The target is a polymerase nucleotidyl transferase domain-containing protein from Alphaproteobacteria, possibly just one domain of it.

Target sequence: MDANTHPMDRDEVLNRLRRHQPALRALGVRHLSLFGSLARREARADSDVDVLLDIDPATPVSLLGIVRIQNDLSRLLGRPVDVAEAAAMKPEMRERVLREAVSAF

Starting nanobody, numbered sequentially along the chain: QVKLEESGGGLVQAGGSLRLSCAASERTSDIRFVAWFRQAPGAEREFVAVIAWNVDGTYYADSVKGRFTISRDNAKVTVYLQMNNLKREDTAVYFCAVIRDLGDLSDPDEYDYWGQGTQVTVSS

This is the structural model for those sequences.
């Protein structure tokens, strides 16, 4: 695999996210998981990273705050990150996501 | 450029309490987190607690969880560390630090600005 086209390794992403747990928890993220192609180890070099957030109700996060977290994670991982919040998902979608989700913390 | 000044350190008996303050010399909209670190003699700086500037979120090192409380006063641009039930192991120079971006908050090299430190000594 040539440079600049390597898929991001799932375990490396999980480790990086875990190293940033104190910051993410301080921003209101109670739990964070990967889902989608990266979680299934099927990500391509151009795949987005799908991240499932569980926001602590005691630390309410605005819509702008969620967008800022998404941008922070994209910068951290060097790839586009799409965040989803479990409480905002329709039940059918939530079930599919949770079946494949891999916990960072 | 932000200047940080810690105060409130001193000598206290085990079981006692102290409140540390970290005042910033000027406001800045790019503060993301303010953290407290400490450094015991012969040791490296260790993370103690952090508060996010624009949300009410905090995170604590396991060694201080339940005994220390970090808080802020946005009008005074000041962060506090209330330290209760102090133990001899809490003896250290305490530093406040500011980081402007999402980073590894336990890594001192990630922080943009540091205070000069204030000594906390817990006797007996």
């Amino acid at each position: 695999m040539d440079a600049n086209t390597h898929p991001m390794d799932r375990d490396e992403v999980l480790n990086r996210l875990r190293r940033h747990q104190p910051a993410l928890r301080a921003l209101g993220v109670r739990h964070l998981s990967l889902f989608g192609s990266l979680a299934r180890r099927e990500a391509r070099a151009d795949s987005d990273v799908d991240v499932l957030l569980d926001i602590d109700p005691a630390t309410p996060v605005s819509l702008l705050g969620i967008v800022r977290i998404q941008n922070d994670l994209s910068r951290l991982l060097g790839r586009p990150v799409d965040v989803a919040e479990a409480a905002a998902m329709k039940p059918e979608m939530r079930e599919r996501v949770l079946r494949e989700a891999v916990s960072a913390f | 450029q932000v200047k940080l000044e810690e105060s409130g350190g001193g000598l206290v008996q085990a079981g006692g309490s102290l409140r540390l303050s970290c005042a910033a010399s000027e406001r800045t909209s790019d503060i993301r987190f303010v953290a407290w670190f400490r450094q015991a003699p012969g040791a490296e700086r260790e993370f103690v607690a952090v508060i996010a500037w624009n949300v009410d979120g905090t995170y604590y090192a396991d060694s201080v969880k339940g005994r220390f409380t970090i808080s802020r006063d946005n009008a005074k641009v000041t962060v506090y560390l209330q330290m209760n039930n102090l133990k001899r192991e809490d003896t250290a120079v305490y530093f406040c630090a500011v980081i402007r971006d999402l980073g590894d908050l336990s890594d001192p090299d990630e922080y943009d600005y540091w205070g000069q430190g204030t000594q906390v000594t817990v006797s007996s």

All structures and binding outcomes here are computed, and none is measured.

How does D104W, in the nanobody's CDR3 loop, affect the predicted favorability of binding?

Result: It drops sharply, so the starting design remains the baseline. D104 only grazes target R19 and H20, whereas tryptophan packs against R19 and hydrogen-bonds to its backbone. These new contacts do not explain the drop, though losing a negative charge near an arginine may contribute.

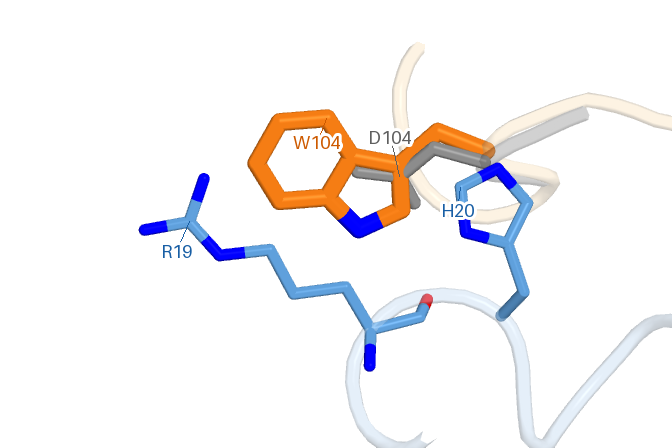
D104W beside target R19 and H20, with the old side chain in gray, the new one in orange and target residues in blue. In every panel, a dashed line is a polar contact in that particular model; the text follows the consensus of the predictions, so the two can differ.

Which way does predicted binding move with R32W, in CDR1?

Result: Far downward. R32 rests against target L27 and R68 and forms a salt bridge with D72, although it lies near the positive charges of R68 and R75. Tryptophan keeps no steady contact, perhaps because its double ring fits poorly. A new backbone hydrogen bond between binder R100 and target R68 does not compensate.

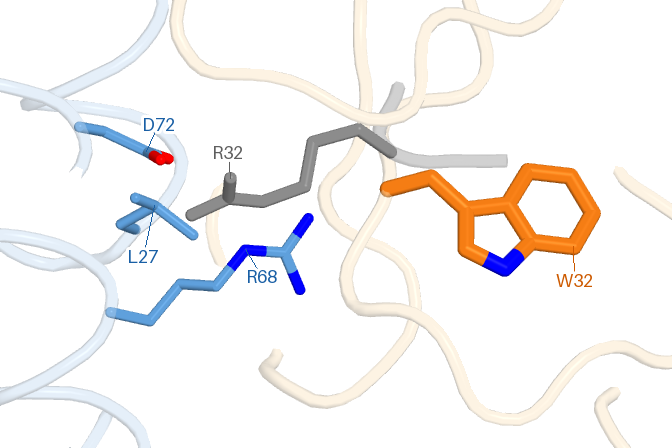
R32W with target L27, R68 and D72.

Is R32Y an upgrade?

Result: Yes, a predicted upgrade, and it becomes the baseline. Tyrosine packs against target L27, R68 and D72, replacing the salt bridge to D72 with a hydrogen bond. It probably helps by keeping a polar link while removing repulsion from the target's arginines. Binder A52 also gains contact with target L27, and binder V55 with target T59.

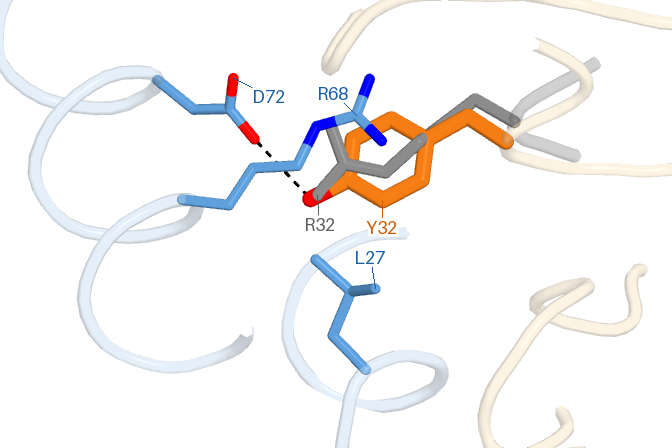
R32Y with target L27, R68 and D72.

Does the CDR3 mutant L102P bind less well than the baseline?

Result: Yes, far less well in the prediction. L102 leans on target D72, but with proline there is no reliable model of the complex. Proline has less reach and restricts the backbone, so it may distort the loop.

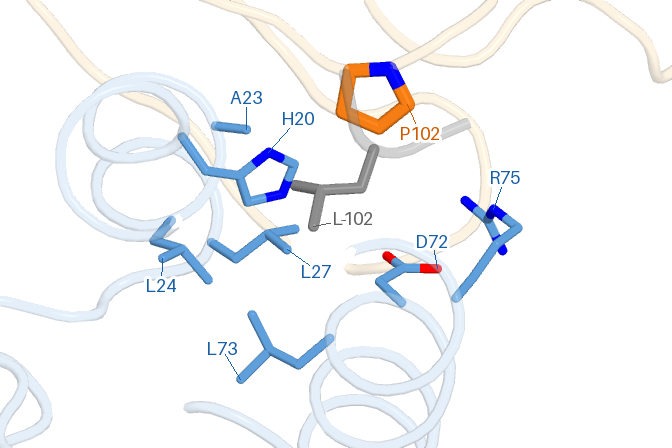
L102P with target H20, A23, L24, L27, D72, L73 and R75.

True or false: G103A, in CDR3, would favor binding.

Result: False; predicted binding is about the same, and glycine stays. Both residues merely brush target H20 and A23. The added methyl group seems to be tolerated without finding anything useful to touch.

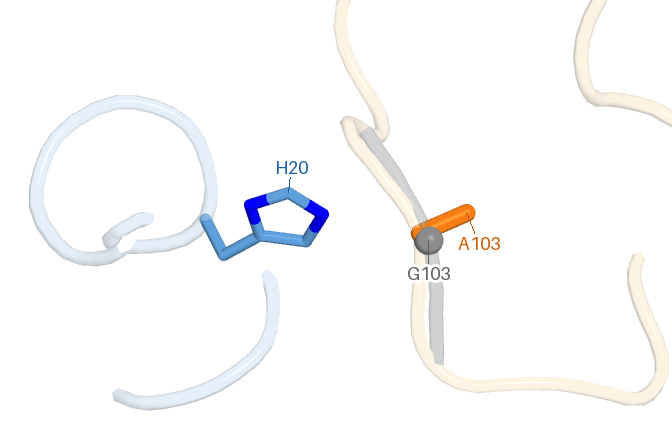
G103A beside target H20.

What does Y32S do to the predicted favorability of binding?

Result: It falls steeply. Y32 lies against target L27, R68 and D72, while the serine mutant has no dependable bound arrangement. Serine keeps a hydroxyl, but presumably cannot fill the ring's space or reach target D72.

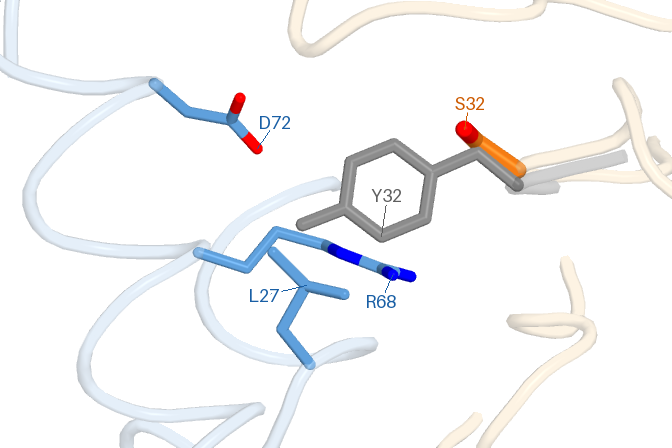
Y32S with target L27, R68 and D72.

In which direction does D104K move predicted binding?

Result: Strongly downward. In this baseline, D104 packs against target R19 and makes a backbone hydrogen bond with H20. Lysine touches both, but brings a positive charge close to R19, a likely source of repulsion. Binder Y32 also loses its packing against target D72, and binder A52 against target A26 and L27.

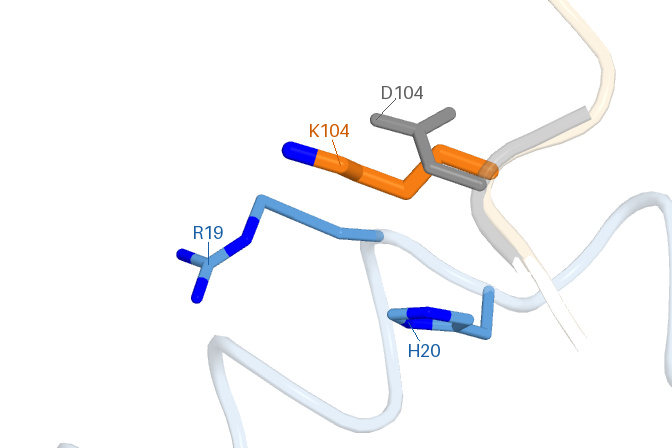
D104K beside target R19 and H20.

Would Y32F be an upgrade?

Result: No, a large predicted downgrade. Phenylalanine still meets target L27 and R68, but loses both the packing and the hydrogen bond with D72. Binder A52 and V55 also let go of target L27. Since the mutation removes only a hydroxyl, that group appears central to tyrosine's advantage.

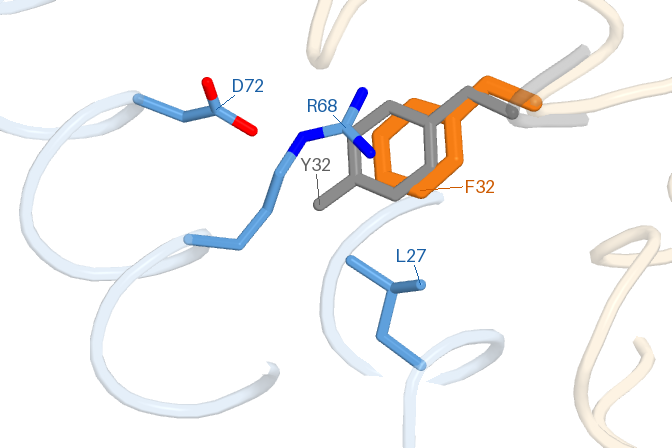
Y32F with target L27, R68 and D72.

Does the CDR2 mutant Y59K bind more weakly than the baseline?

Result: Yes, it is predicted to bind much more weakly. Y59 rests on target P22 and R25, and with lysine the complex cannot be modelled with confidence. A flexible, positive chain is probably a poor substitute for a flat ring beside a proline and an arginine.

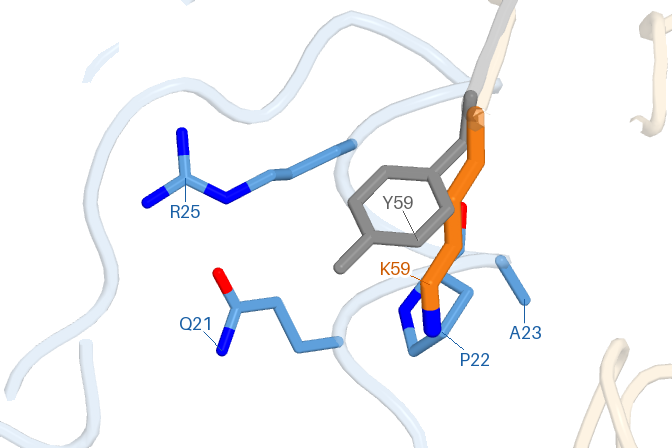
Y59K laid onto the earlier design's pose, with target Q21, P22, A23 and R25.

True or false: relative to the baseline, T58M in CDR2 would favor binding.

Result: False; it is predicted to disfavor binding. Threonine and methionine both only skim target R25 and A26, but binder A52 loses contact with target A26 and L27. The effect may be indirect, through a shift in CDR2.

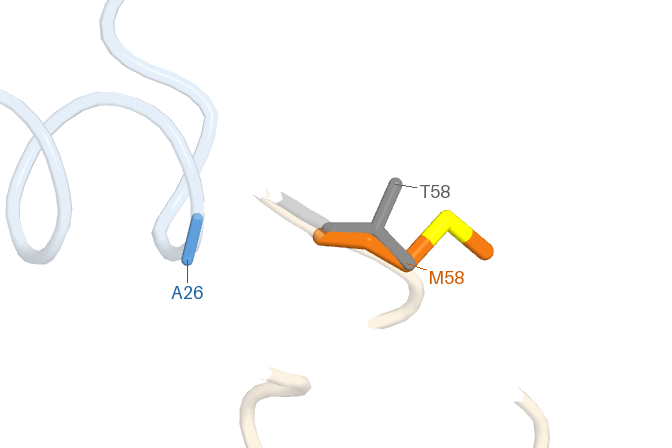
T58M beside target A26.

How is the predicted favorability of binding affected by Y59I?

Result: It goes down a long way. Isoleucine keeps target P22 but exchanges R25 for A26. Binder L102 gains target L76, while binder A52 loses target A26 and L27, and binder L105 loses target P22. Taken with the lysine mutant, this suggests that tyrosine's broad ring matters more than hydrophobicity alone.

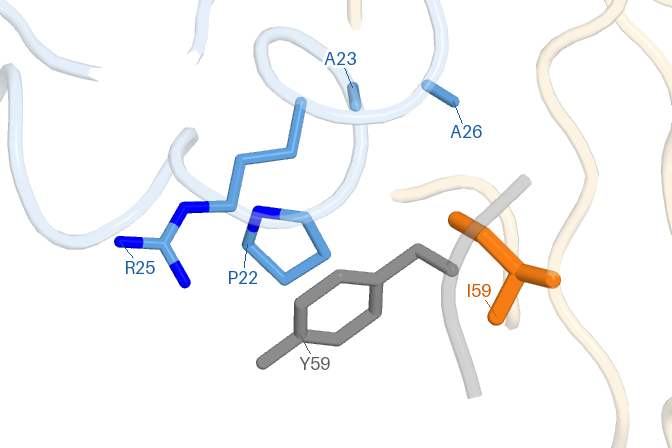
Y59I with target P22, A23, R25 and A26.

Where does predicted binding go with G57K, in CDR2?

Result: Steeply downward. G57 makes only glancing contact with target A26 and T59, yet the lysine mutant has no trustworthy placement on the target. There may be no room for a side chain, or the loop may need glycine's backbone freedom.

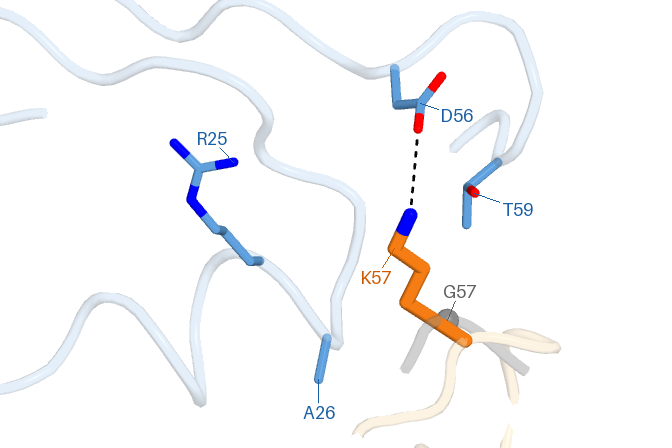
G57K with target R25, A26, D56 and T59.

Is G57D an upgrade?

Result: No, a severe predicted downgrade. With aspartate in place of the glycine near target A26 and T59, the binding position is again uncertain. Opposite charges fare alike, so charge is unlikely to be the main problem.

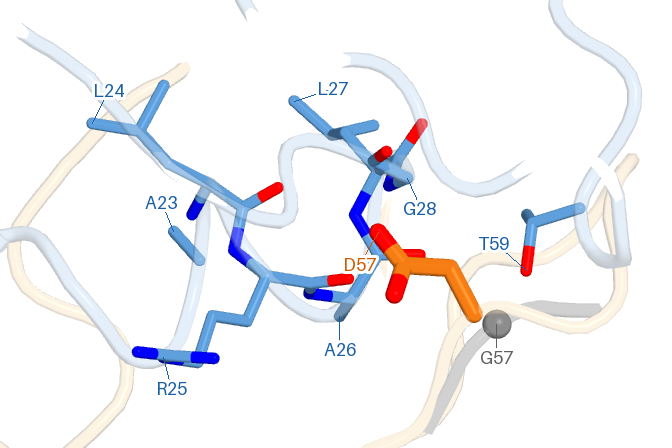
G57D laid onto the earlier design's pose, with target A23 through G28 and T59.

Does the G57V mutant bind less well than the baseline?

Result: Yes, much less well, according to the prediction. Uncharged valine also yields no convincing complex, so its contacts near target A26 cannot be assessed. This strengthens the inference that glycine's small size or flexibility is needed.

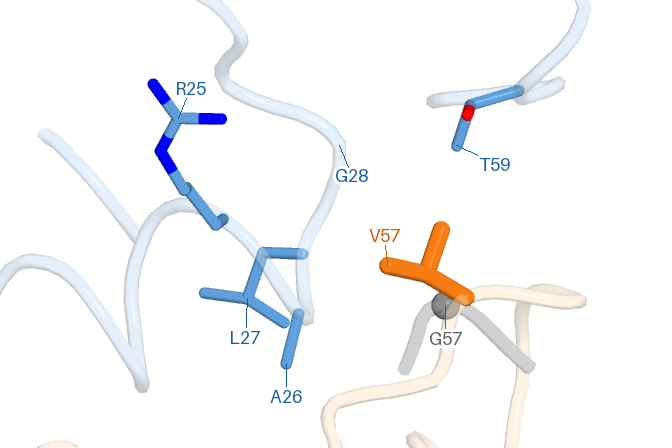
G57V with target R25, A26, L27, G28 and T59.

True or false: Y32V would favor binding.

Result: False; it is expected to disfavor binding heavily, and no reliable bound structure emerges. Valine offers neither the ring that packs against target L27 and R68 nor the hydroxyl that bonds to D72. The position appears to need both.

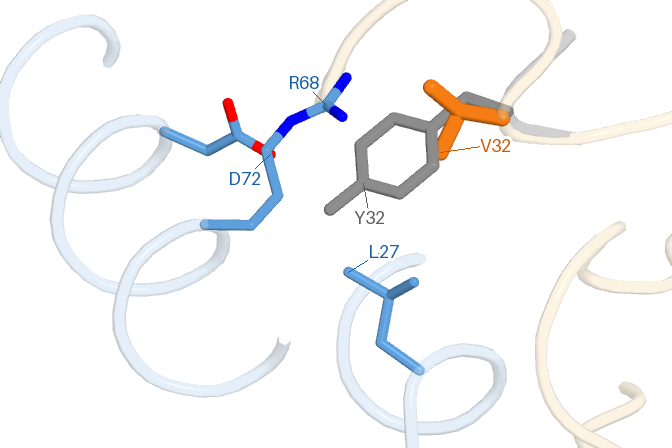
Y32V with target L27, R68 and D72.

How does the predicted favorability of binding respond to L102F?

Result: It goes up, and this mutant becomes the baseline. Where leucine packs only against target D72, phenylalanine reaches H20, A23, L24, L27, D72 and L76. The larger ring probably fills a mostly hydrophobic hollow between target helices. Binder Y32 gains a hydrogen bond to target R68, although binder A52 loses target L27.

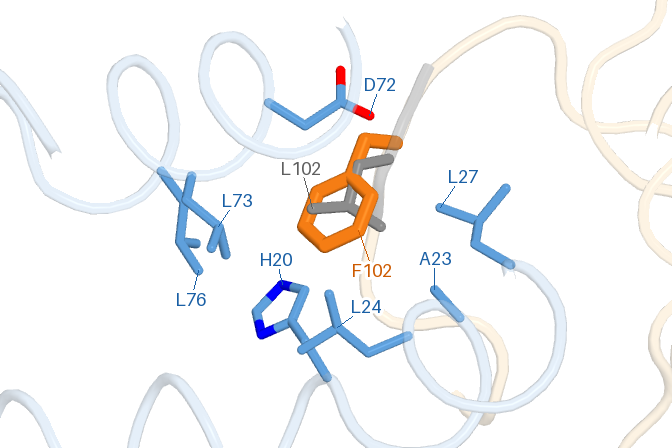
L102F with target H20, A23, L24, L27, D72, L73 and L76.

Which way does predicted binding move with L105P, in CDR3?

Result: Sharply downward. Proline touches target P22 and A23 just as leucine does, but binder Y32 loses its hydrogen bond to target R68, and binder A52 loses target A26. The local contacts do not explain the drop; a more constrained loop may shift how the nanobody sits.

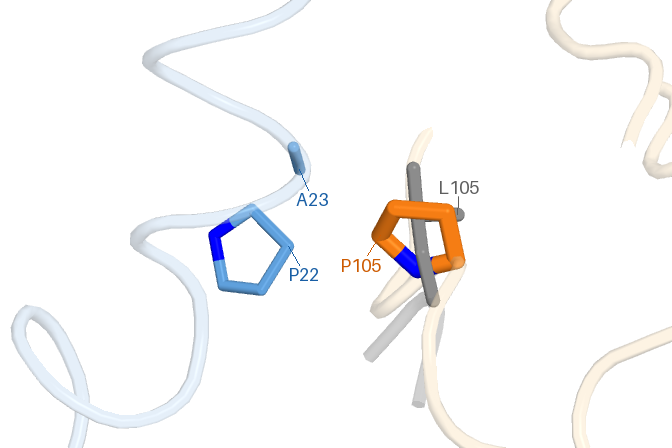
L105P beside target P22 and A23.

The best design carries R32Y and L102F. Its interface is modelled with confidence, and it is predicted to bind far better than the starting nanobody.

Final sequence: QVKLEESGGGLVQAGGSLRLSCAASERTSDIYFVAWFRQAPGAEREFVAVIAWNVDGTYYADSVKGRFTISRDNAKVTVYLQMNNLKREDTAVYFCAVIRDFGDLSDPDEYDYWGQGTQVTVSS

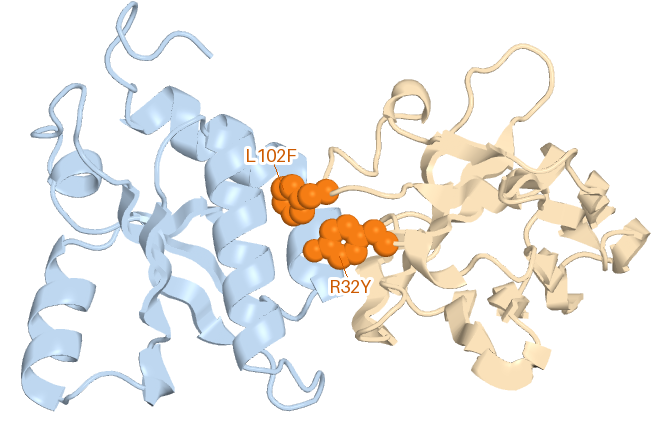
The final complex, with the target in pale blue, the binder in pale orange and the side chains that differ from the start as orange spheres.

The predictions favor a binder that covers the target's helical surface around A23 and L27 with aromatic rings. Binder position 32 does best with tyrosine, which packs against target L27 and hydrogen-bonds to R68 and D72. Position 102 favors phenylalanine, set among the target's leucines, and position 59 favors tyrosine, against target P22 and R25. Binder F33, A52 and V55 add nonpolar contact around target A26 and L27, though they are not themselves varied.

The models also favor keeping binder G57, whose backbone hydrogen-bonds to that of target A26 in the final design, along with T58, D104 beside target R19, and L105 against target P22 and A23. They argue against adding a side chain at binder position 57, putting proline at 102 or 105, placing lysine near target R19 or R25, using tryptophan at 32 or 104, and giving up either the ring or the hydroxyl of binder Y32.